Design review of an antibody Fv against a Rhodoferax CsbD-like protein

The target was the CsbD-like domain-containing protein from Rhodoferax sp. TH121.

Target sequence: MKDAARYWALVESNWKQLAGQAKAQWGKFTDEELTAIAGRREQFMGKLQEHYALSTLEVERQMAQWARKASEPWFKKPPEKDTPS

Starting Fv, numbered sequentially along each chain: VH: QVQLVQSGAEVKKPGSSVKVSCKASGGTFSDFIYSWVRQAPGQGLEWMGGILPIFDTTNYAQKFQGRVTITADESTSTAYMELSSLRSEDTAVYYCARNVGEPDDSSSSSGGLGYIWGQGTTVTVSS VL: QSALTQPASVSASPGQSITISCTGTSSDVERYEYVSWYQQHPGKAPKLLIFDVSKRPSGVSHRFSGSKSGNTASLTISGLQAEDEADYYCASDDYKKGDVFGTGTKVTVL

Here is the predicted structure of the unmutated complex.
Amino acid sequence: MKDAARYWALVESNWKQLAGQAKAQWGKFTDEELTAIAGRREQFMGKLQEHYALSTLEVERQMAQWARKASEPWFKKPPEKDTPS
Amino acid sequence: QVQLVQSGAEVKKPGSSVKVSCKASGGTFSDFIYSWVRQAPGQGLEWMGGILPIFDTTNYAQKFQGRVTITADESTSTAYMELSSLRSEDTAVYYCARNVGEPDDSSSSSGGLGYIWGQGTTVTVSS
Amino acid sequence: QSALTQPASVSASPGQSITISCTGTSSDVERYEYVSWYQQHPGKAPKLLIFDVSKRPSGVSHRFSGSKSGNTASLTISGLQAEDEADYYCASDDYKKGDVFGTGTKVTVL
Repeated sequence: MKDAARYWALVESNWKQLAGQAKAQWGKFTDEELTAIAGRREQFMGKLQEHYALSTLEVERQMAQWARKASEPWFKKPPEKDTPS
Repeated sequence: QVQLVQSGAEVKKPGSSVKVSCKASGGTFSDFIYSWVRQAPGQGLEWMGGILPIFDTTNYAQKFQGRVTITADESTSTAYMELSSLRSEDTAVYYCARNVGEPDDSSSSSGGLGYIWGQGTTVTVSS
Repeated sequence: QSALTQPASVSASPGQSITISCTGTSSDVERYEYVSWYQQHPGKAPKLLIFDVSKRPSGVSHRFSGSKSGNTASLTISGLQAEDEADYYCASDDYKKGDVFGTGTKVTVL
């Protein structure tokens, strides 16, 4: 099982590069909200539920699928960037 | 295309358990929601619960809480539903369903609870 | 936390249009942003017709359309055909309790 926490760790570490893609995916976010979230998974999830009125399972599904796609460039390389070291 | 193939019909005695399988083929498995829906003879559709395998996260209908267990095996791309303490009113066709139809669908669309459905599994509870 | 209410049956002649309503017992209209509709012929698995209120999956006829007003979603079948005779269910996501189905509507083509 791939660890979905690893996908989101890469998202958080690269948030400046990825926040614009998140806004394109979920257009109800403002730039101010995305900056304040700073890539933190739980804060992003809470705002996603607030904006879209989605169930917990569906919010988690959307986040996991997006984070995996956003992280693909890093996972197709050797995993030396998987955690800060 | 993605298909959901369920295990065969079961005849069970009251008080026993049944475990129905749902094998997904033709795509990725882990980041979709797999729901279980049942239908008693002549009755409507009843949602029992669902699982998101990538996080092993489940949600159960309150009616089935404590009797239903939904699991997934990523290595075989198979979801399972186990219903315990069977009664005659549990006689039904049990369906699995996956949300989102396309493997590369946008993550912003729910796709309904059942974009793709299994063929159904008949469970008969009789003494 | 209540089932979605649908009419028990609707009938019409070939070529006519029908509308099936799906109403929550709650007045929280935000919970109905993600309504789906399913068609079920006897002895077969349900088939998705409409998701996210009004979107059609690939391969579903344009005769099927969905809409929402307040806490009521509607499925419209235009140009009714004999093969449309089936049971129809709405479903929506109750974000606290999971998904819930409507009570079902039998459509009869006269």

All structures and substitution effects described here were computed rather than measured.

Heavy-chain D105S/S106H was predicted to be neutral against the starting design, the initial reference. In CDR-H3, S106 had hydrogen-bonded to target Q25, which both new residues only grazed. That bond appeared dispensable, and the reference was kept.

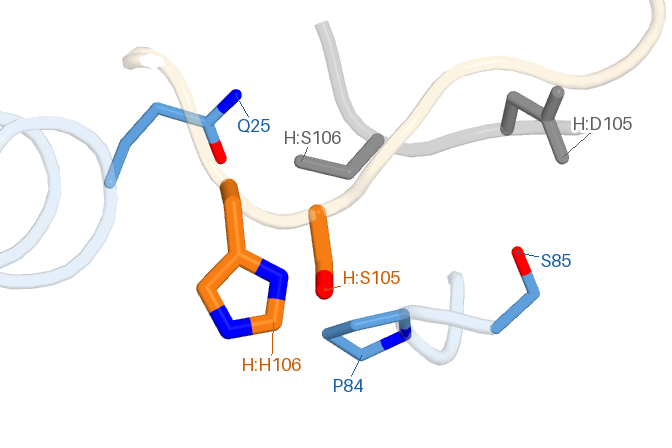
Heavy-chain D105S/S106H near target Q25, with old side chains gray, new ones orange and target residues blue. These views use one predicted model apiece and draw its polar contacts as dashes; only those that persist from model to model count as bonds in the text.

Heavy-chain T57W/N99Y with light-chain Y34M underperformed in silico. The original side chains had hydrogen-bonded to target E60, E58 and the Y52 backbone, respectively. No reliable pose emerged, so lost bonds could not be distinguished from crowding by the new rings.

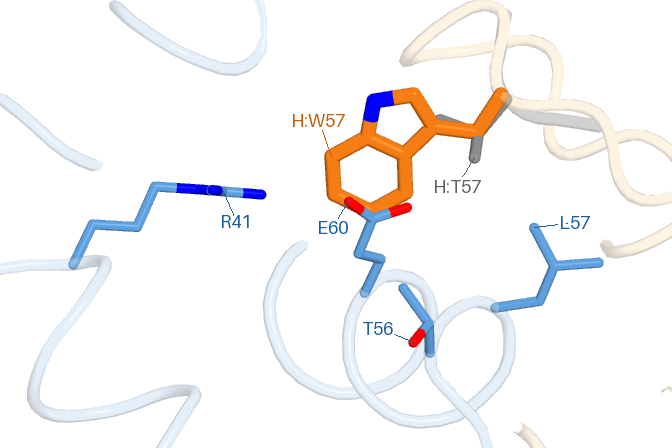
Heavy-chain T57W near target L57 and E60.

The predicted effect of heavy-chain L52R/I54Y/F55M was negative. These hydrophobic CDR-H2 residues had together covered target A4, R41, E60, R61 and A64. The mutant could not be placed with confidence, though an arginine beside target R61 might have been repelled.

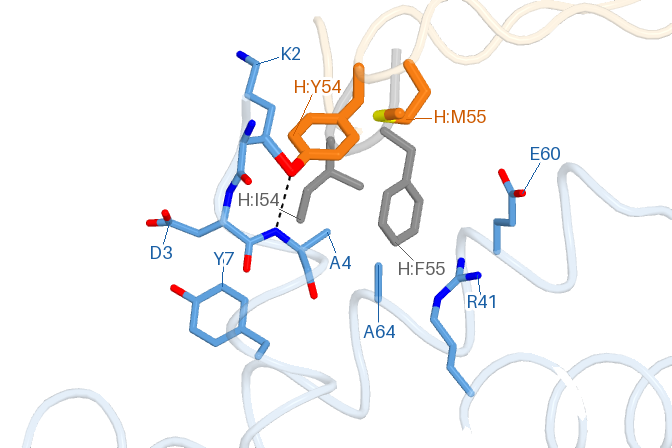
Heavy-chain I54Y/F55M near target A4, R41, E60 and A64.

Heavy-chain S108G with light-chain E33N performed about like the reference in silico and was not kept. The backbone hydrogen bond from heavy-chain 108 to target Q62 disappeared, but neighboring S109 made one, perhaps compensating. The light-chain substitution removed only a glancing contact with target K28.

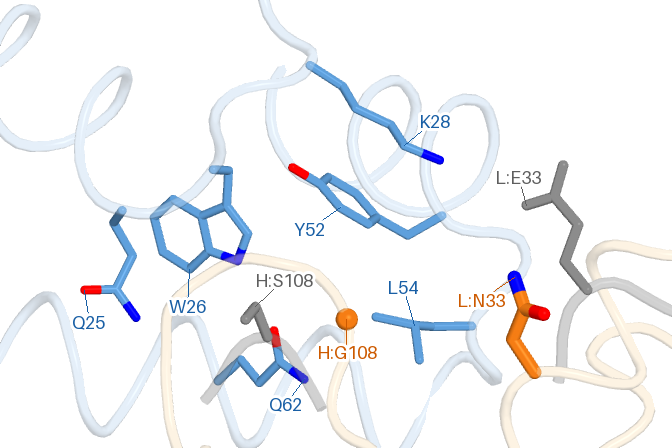
Heavy-chain S108G and light-chain E33N near target K28, Y52 and Q62.

Heavy-chain S108Y/S110V outperformed the reference in silico by a wide margin and replaced it. Y108 traded its backbone bond to target Q62 for packing against K69. Where S110 had made little contact, V110 nestled against target Q25, Q62, Q65 and W66 and formed a backbone hydrogen bond to Q25. The pose shifted, bringing heavy-chain F32, N99 and P103 against target Q65, R61 and R68, respectively. The larger side chains probably covered helical surface that the serines could not, although their separate contributions were unknown.

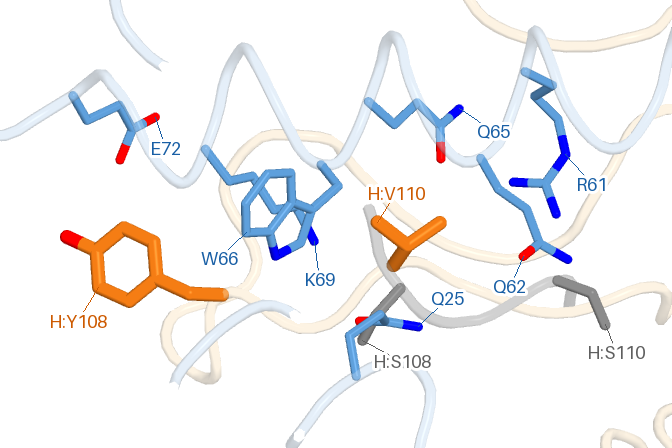
Heavy-chain S108Y/S110V near target Q25, Q62, Q65, W66 and K69.

Heavy-chain N99Y with light-chain D93E was expected to be a much weaker binder. N99 had hydrogen-bonded to target R61, while D93 in CDR-L3 had bonded to the side chain and backbone of target S55. Both replacements were larger, but without a dependable pose the cause remained open.

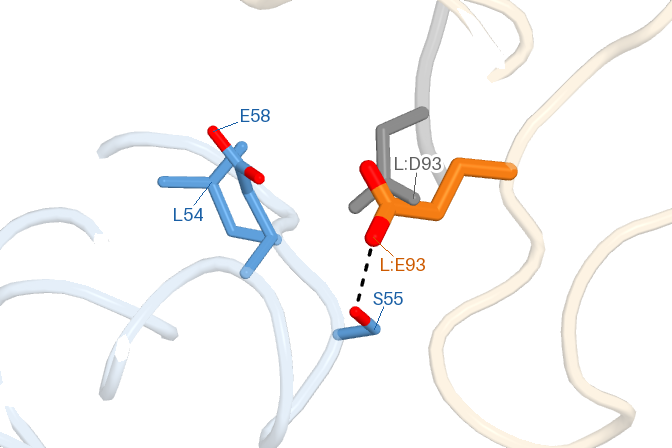
Light-chain D93E near target L54, S55 and E58.

Heavy-chain V110T/G111S was predicted to be deleterious. T110 lay against target E58, away from the patch around W66 that valine had occupied, and S111 lost glycine's backbone bond to target R61. Threonine resembles valine in shape, so its polarity, or the loss of glycine's flexibility, may have disfavored the reference loop conformation.

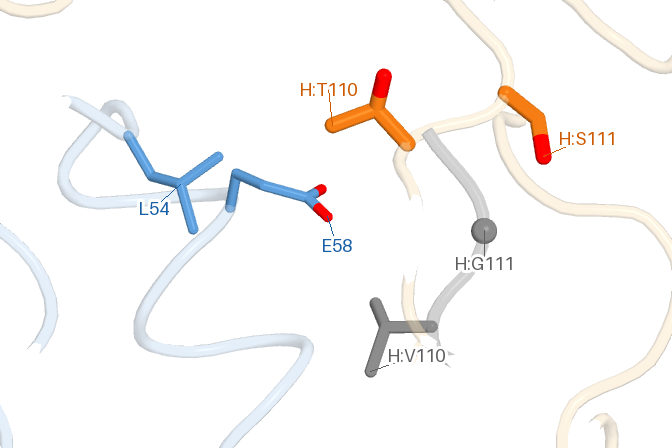
Heavy-chain V110T/G111S near target L54 and E58.

Heavy-chain F32M/D105E also underperformed in silico. In CDR-H1, F32 had rested on target Q65, which methionine only brushed, and E105 gained just a marginal contact with target K69. Heavy-chain P103 also left target R68. A flat ring may have supported this helix better than a flexible side chain.

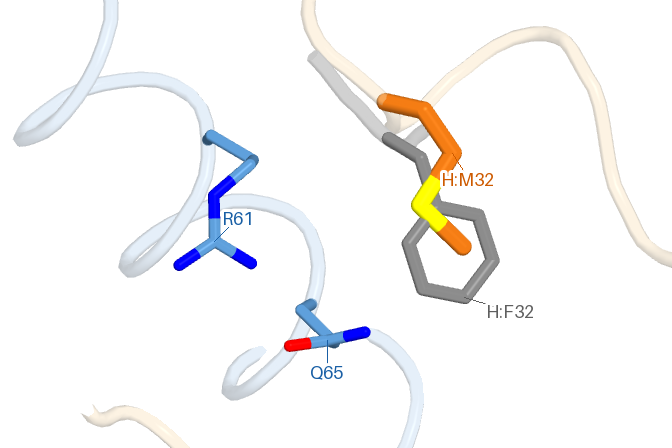
Heavy-chain F32M near target R61 and Q65.

For heavy-chain I54L/N99G with light-chain Y95R, the predicted effect was negative. L54 preserved the contact with target A4, but G99 no longer held target R61. In CDR-L3, R95 stayed against target A53 and L54 while losing tyrosine's packing on Q49 and its backbone bond to A53. The pose moved, and either loss could have contributed.

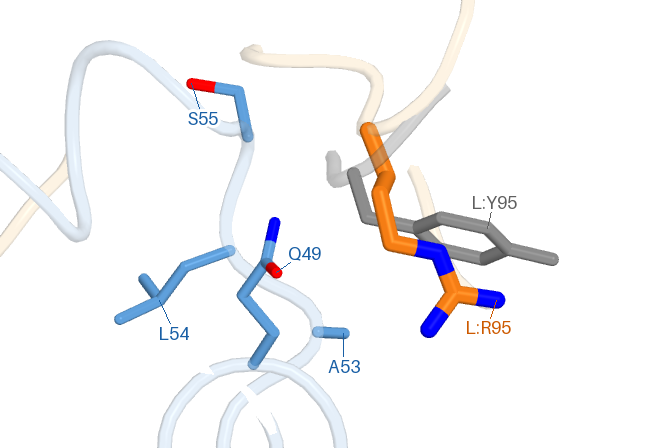
Light-chain Y95R near target Q49, A53 and L54.

Heavy-chain T57I/G112D was predicted to be strongly deleterious. Isoleucine packed against target L57 and E60 but lacked the hydroxyl that had bonded to E60. D112 lost glycine's backbone bond to target R61, and the pose shifted. An added carboxylate in a loop near target E58 may have been unfavorable, although neither substitution was tested alone.

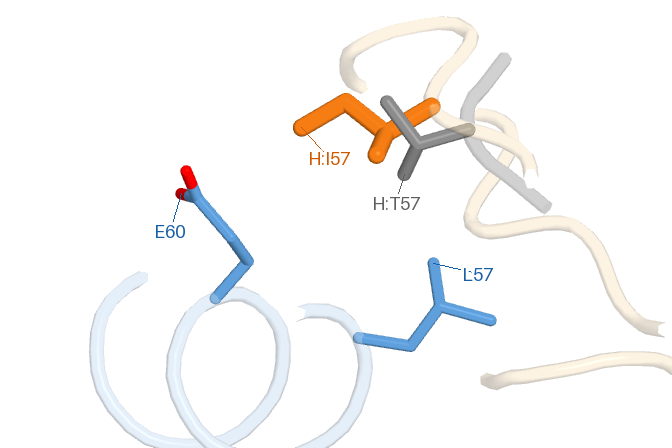
Heavy-chain T57I near target L57 and E60.

Heavy-chain D31N/L52I greatly underperformed the reference in silico. D31 had formed a salt bridge with target R68, and L52 had packed against target L57, E60 and R61. Asparagine removed the charge and isoleucine moved the branch toward the backbone, but no credible pose was available to show which mattered.

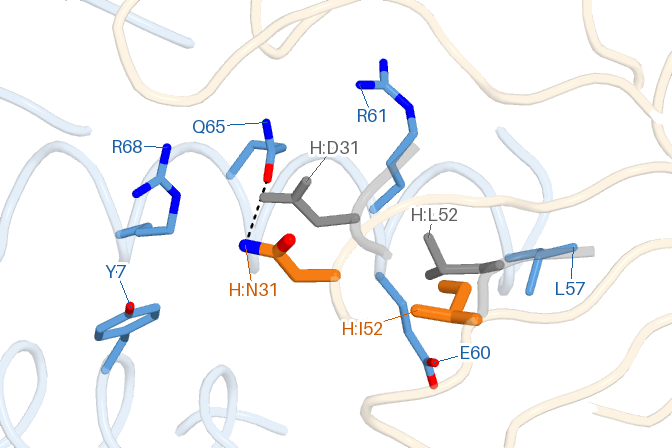
Heavy-chain D31N/L52I near target L57, E60, R61, Q65 and R68.

Heavy-chain P103L/G111S was expected to be a weaker binder. L103 contacted target Q62 instead of R68, and S111 again lost the backbone bond to target R61. In the altered pose, heavy-chain Y108 lay against target W26 and Y52. Replacing both a proline and a glycine probably reshaped CDR-H3.

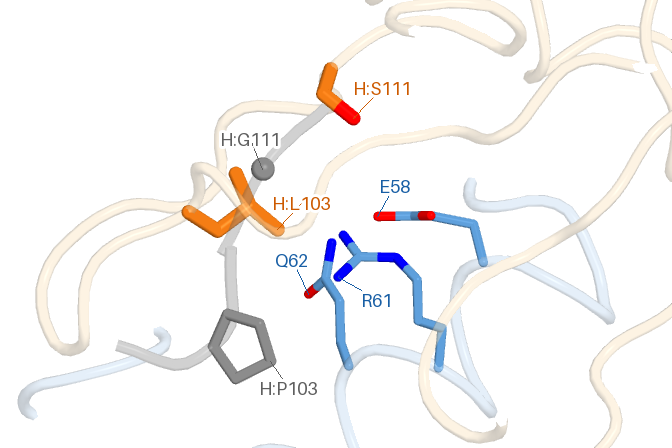
Heavy-chain P103L/G111S near target E58, R61 and Q62.

Heavy-chain N99R with light-chain R31K/E33W had a large negative predicted effect. R99 formed a salt bridge with target E58 in place of asparagine's bond to R61. In CDR-L1, position 31 lost its packing on target A53, and position 33 lost its salt bridge with target K28 and contact with Y52. The pose shifted, and the new ion pair apparently did not offset these losses.

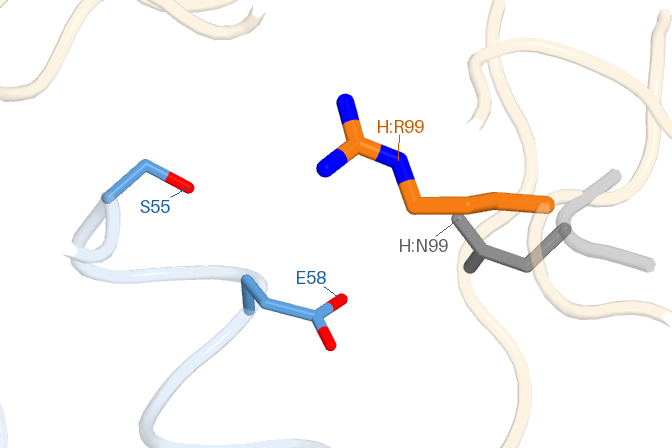
Heavy-chain N99R near target S55 and E58.

Heavy-chain G111E with light-chain D93E underperformed in silico. E93 retained the hydrogen bonds to target S55, whereas E111 lost the backbone bond to target R61. The pose changed, and heavy-chain D31 and F32 stopped packing on target Q65. The recurring loss at heavy-chain 111 suggested a need for glycine, though D93E could not be cleared.

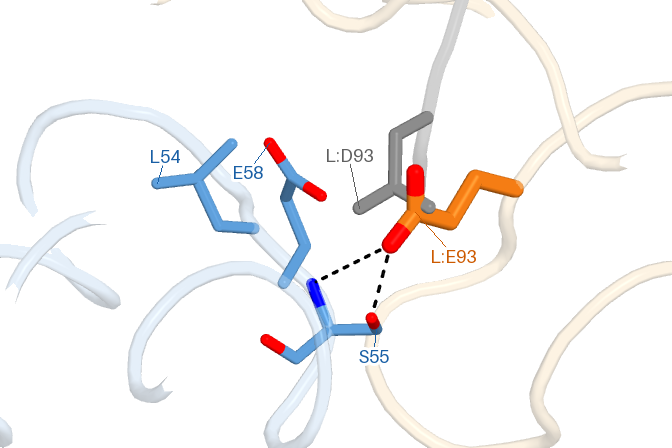
Light-chain D93E near target L54, S55 and E58.

Light-chain D94I/Y95F was predicted to be beneficial and became the reference. I94, like the aspartate, only skimmed target A53, L54 and S55. F95 packed against target Q49, E50 and A53, giving up tyrosine's L54 contact and backbone bond to A53. Light-chain R31 gained a salt bridge with target E50, and light-chain K96 reached target Q49. Removing a charge and a hydroxyl may have let CDR-L3 settle more favorably beside E50.

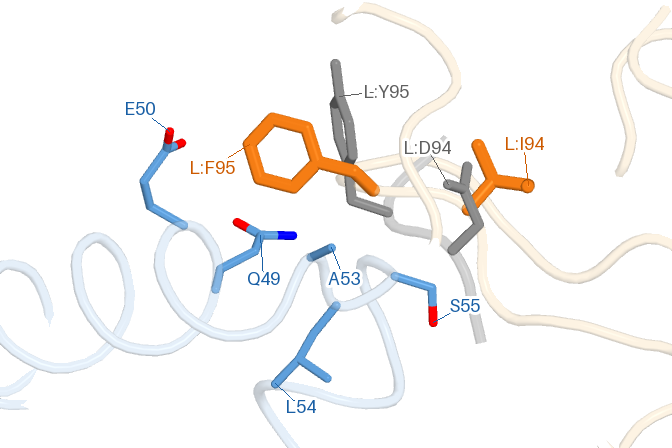
Light-chain D94I/Y95F near target Q49, E50, A53, L54 and S55.

Heavy-chain F55V/E102D/S109T outperformed that reference in silico and was carried forward. V55 kept the contact with target E60 but gave up A4 and A64, and position 102 made no lasting contact before or after. Unlike serine, T109 packed against target Q25 and W66, plausibly helped by its extra methyl group. Heavy-chain P103 and Y108 gained backbone bonds to target R68 and R61, respectively, while heavy-chain T57 lost its bond to target E60. The CDR-H3 gains may have outweighed the CDR-H2 losses, but no substitution was isolated.

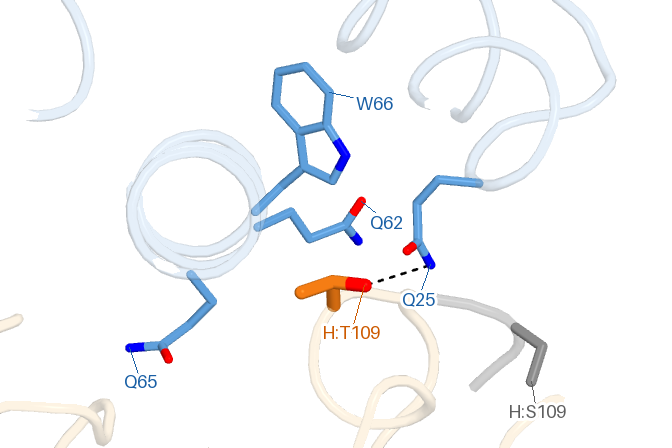
Heavy-chain S109T near target Q25, Q62, Q65 and W66.

The best design combined heavy-chain F55V/E102D/S108Y/S109T/S110V with light-chain D94I/Y95F. It had a confidently modelled interface and was expected to be a much stronger binder than the starting Fv.

Final sequence: VH: QVQLVQSGAEVKKPGSSVKVSCKASGGTFSDFIYSWVRQAPGQGLEWMGGILPIVDTTNYAQKFQGRVTITADESTSTAYMELSSLRSEDTAVYYCARNVGDPDDSSYTVGGLGYIWGQGTTVTVSS VL: QSALTQPASVSASPGQSITISCTGTSSDVERYEYVSWYQQHPGKAPKLLIFDVSKRPSGVSHRFSGSKSGNTASLTISGLQAEDEADYYCASDIFKKGDVFGTGTKVTVL

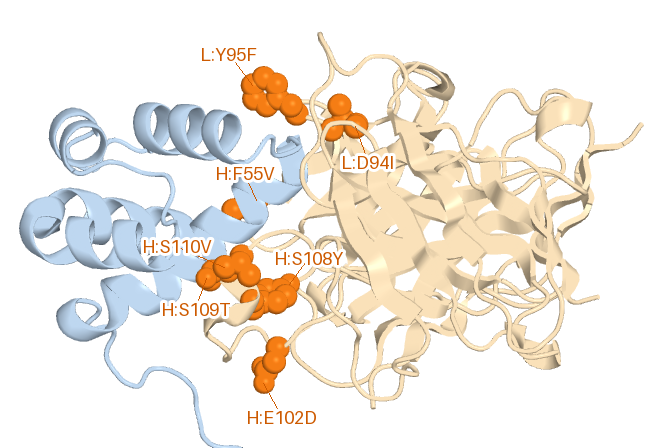
The final complex, with the target pale blue, the binder pale orange and side chains that differ from the start as orange spheres.

The predictions favored a CDR-H3 with an aromatic residue at heavy-chain 108 and small branched residues at 109 and 110, covering target Q25, R61, Q65 and W66 and making backbone bonds to R61, R68 and K69. Hydrophobic heavy-chain I33 and L52 covered target L57, E60 and R61, with D31 hydrogen-bonding to Q65, while contacts with target A4 and A64 appeared expendable. On the light chain, the favored arrangement placed an aromatic residue at 95 against target Q49, E50 and A53, an acidic residue at 93 against S55, and the oppositely charged R31 and E33 against E50 and K28, respectively.

The predictions disfavored mutants that replaced heavy-chain G111, G112, P103 or N99, disturbed heavy-chain D31, F32 or L52, or put threonine at heavy-chain 110. Each of these substitutions came with others, so the cautions apply most firmly to the combinations tested.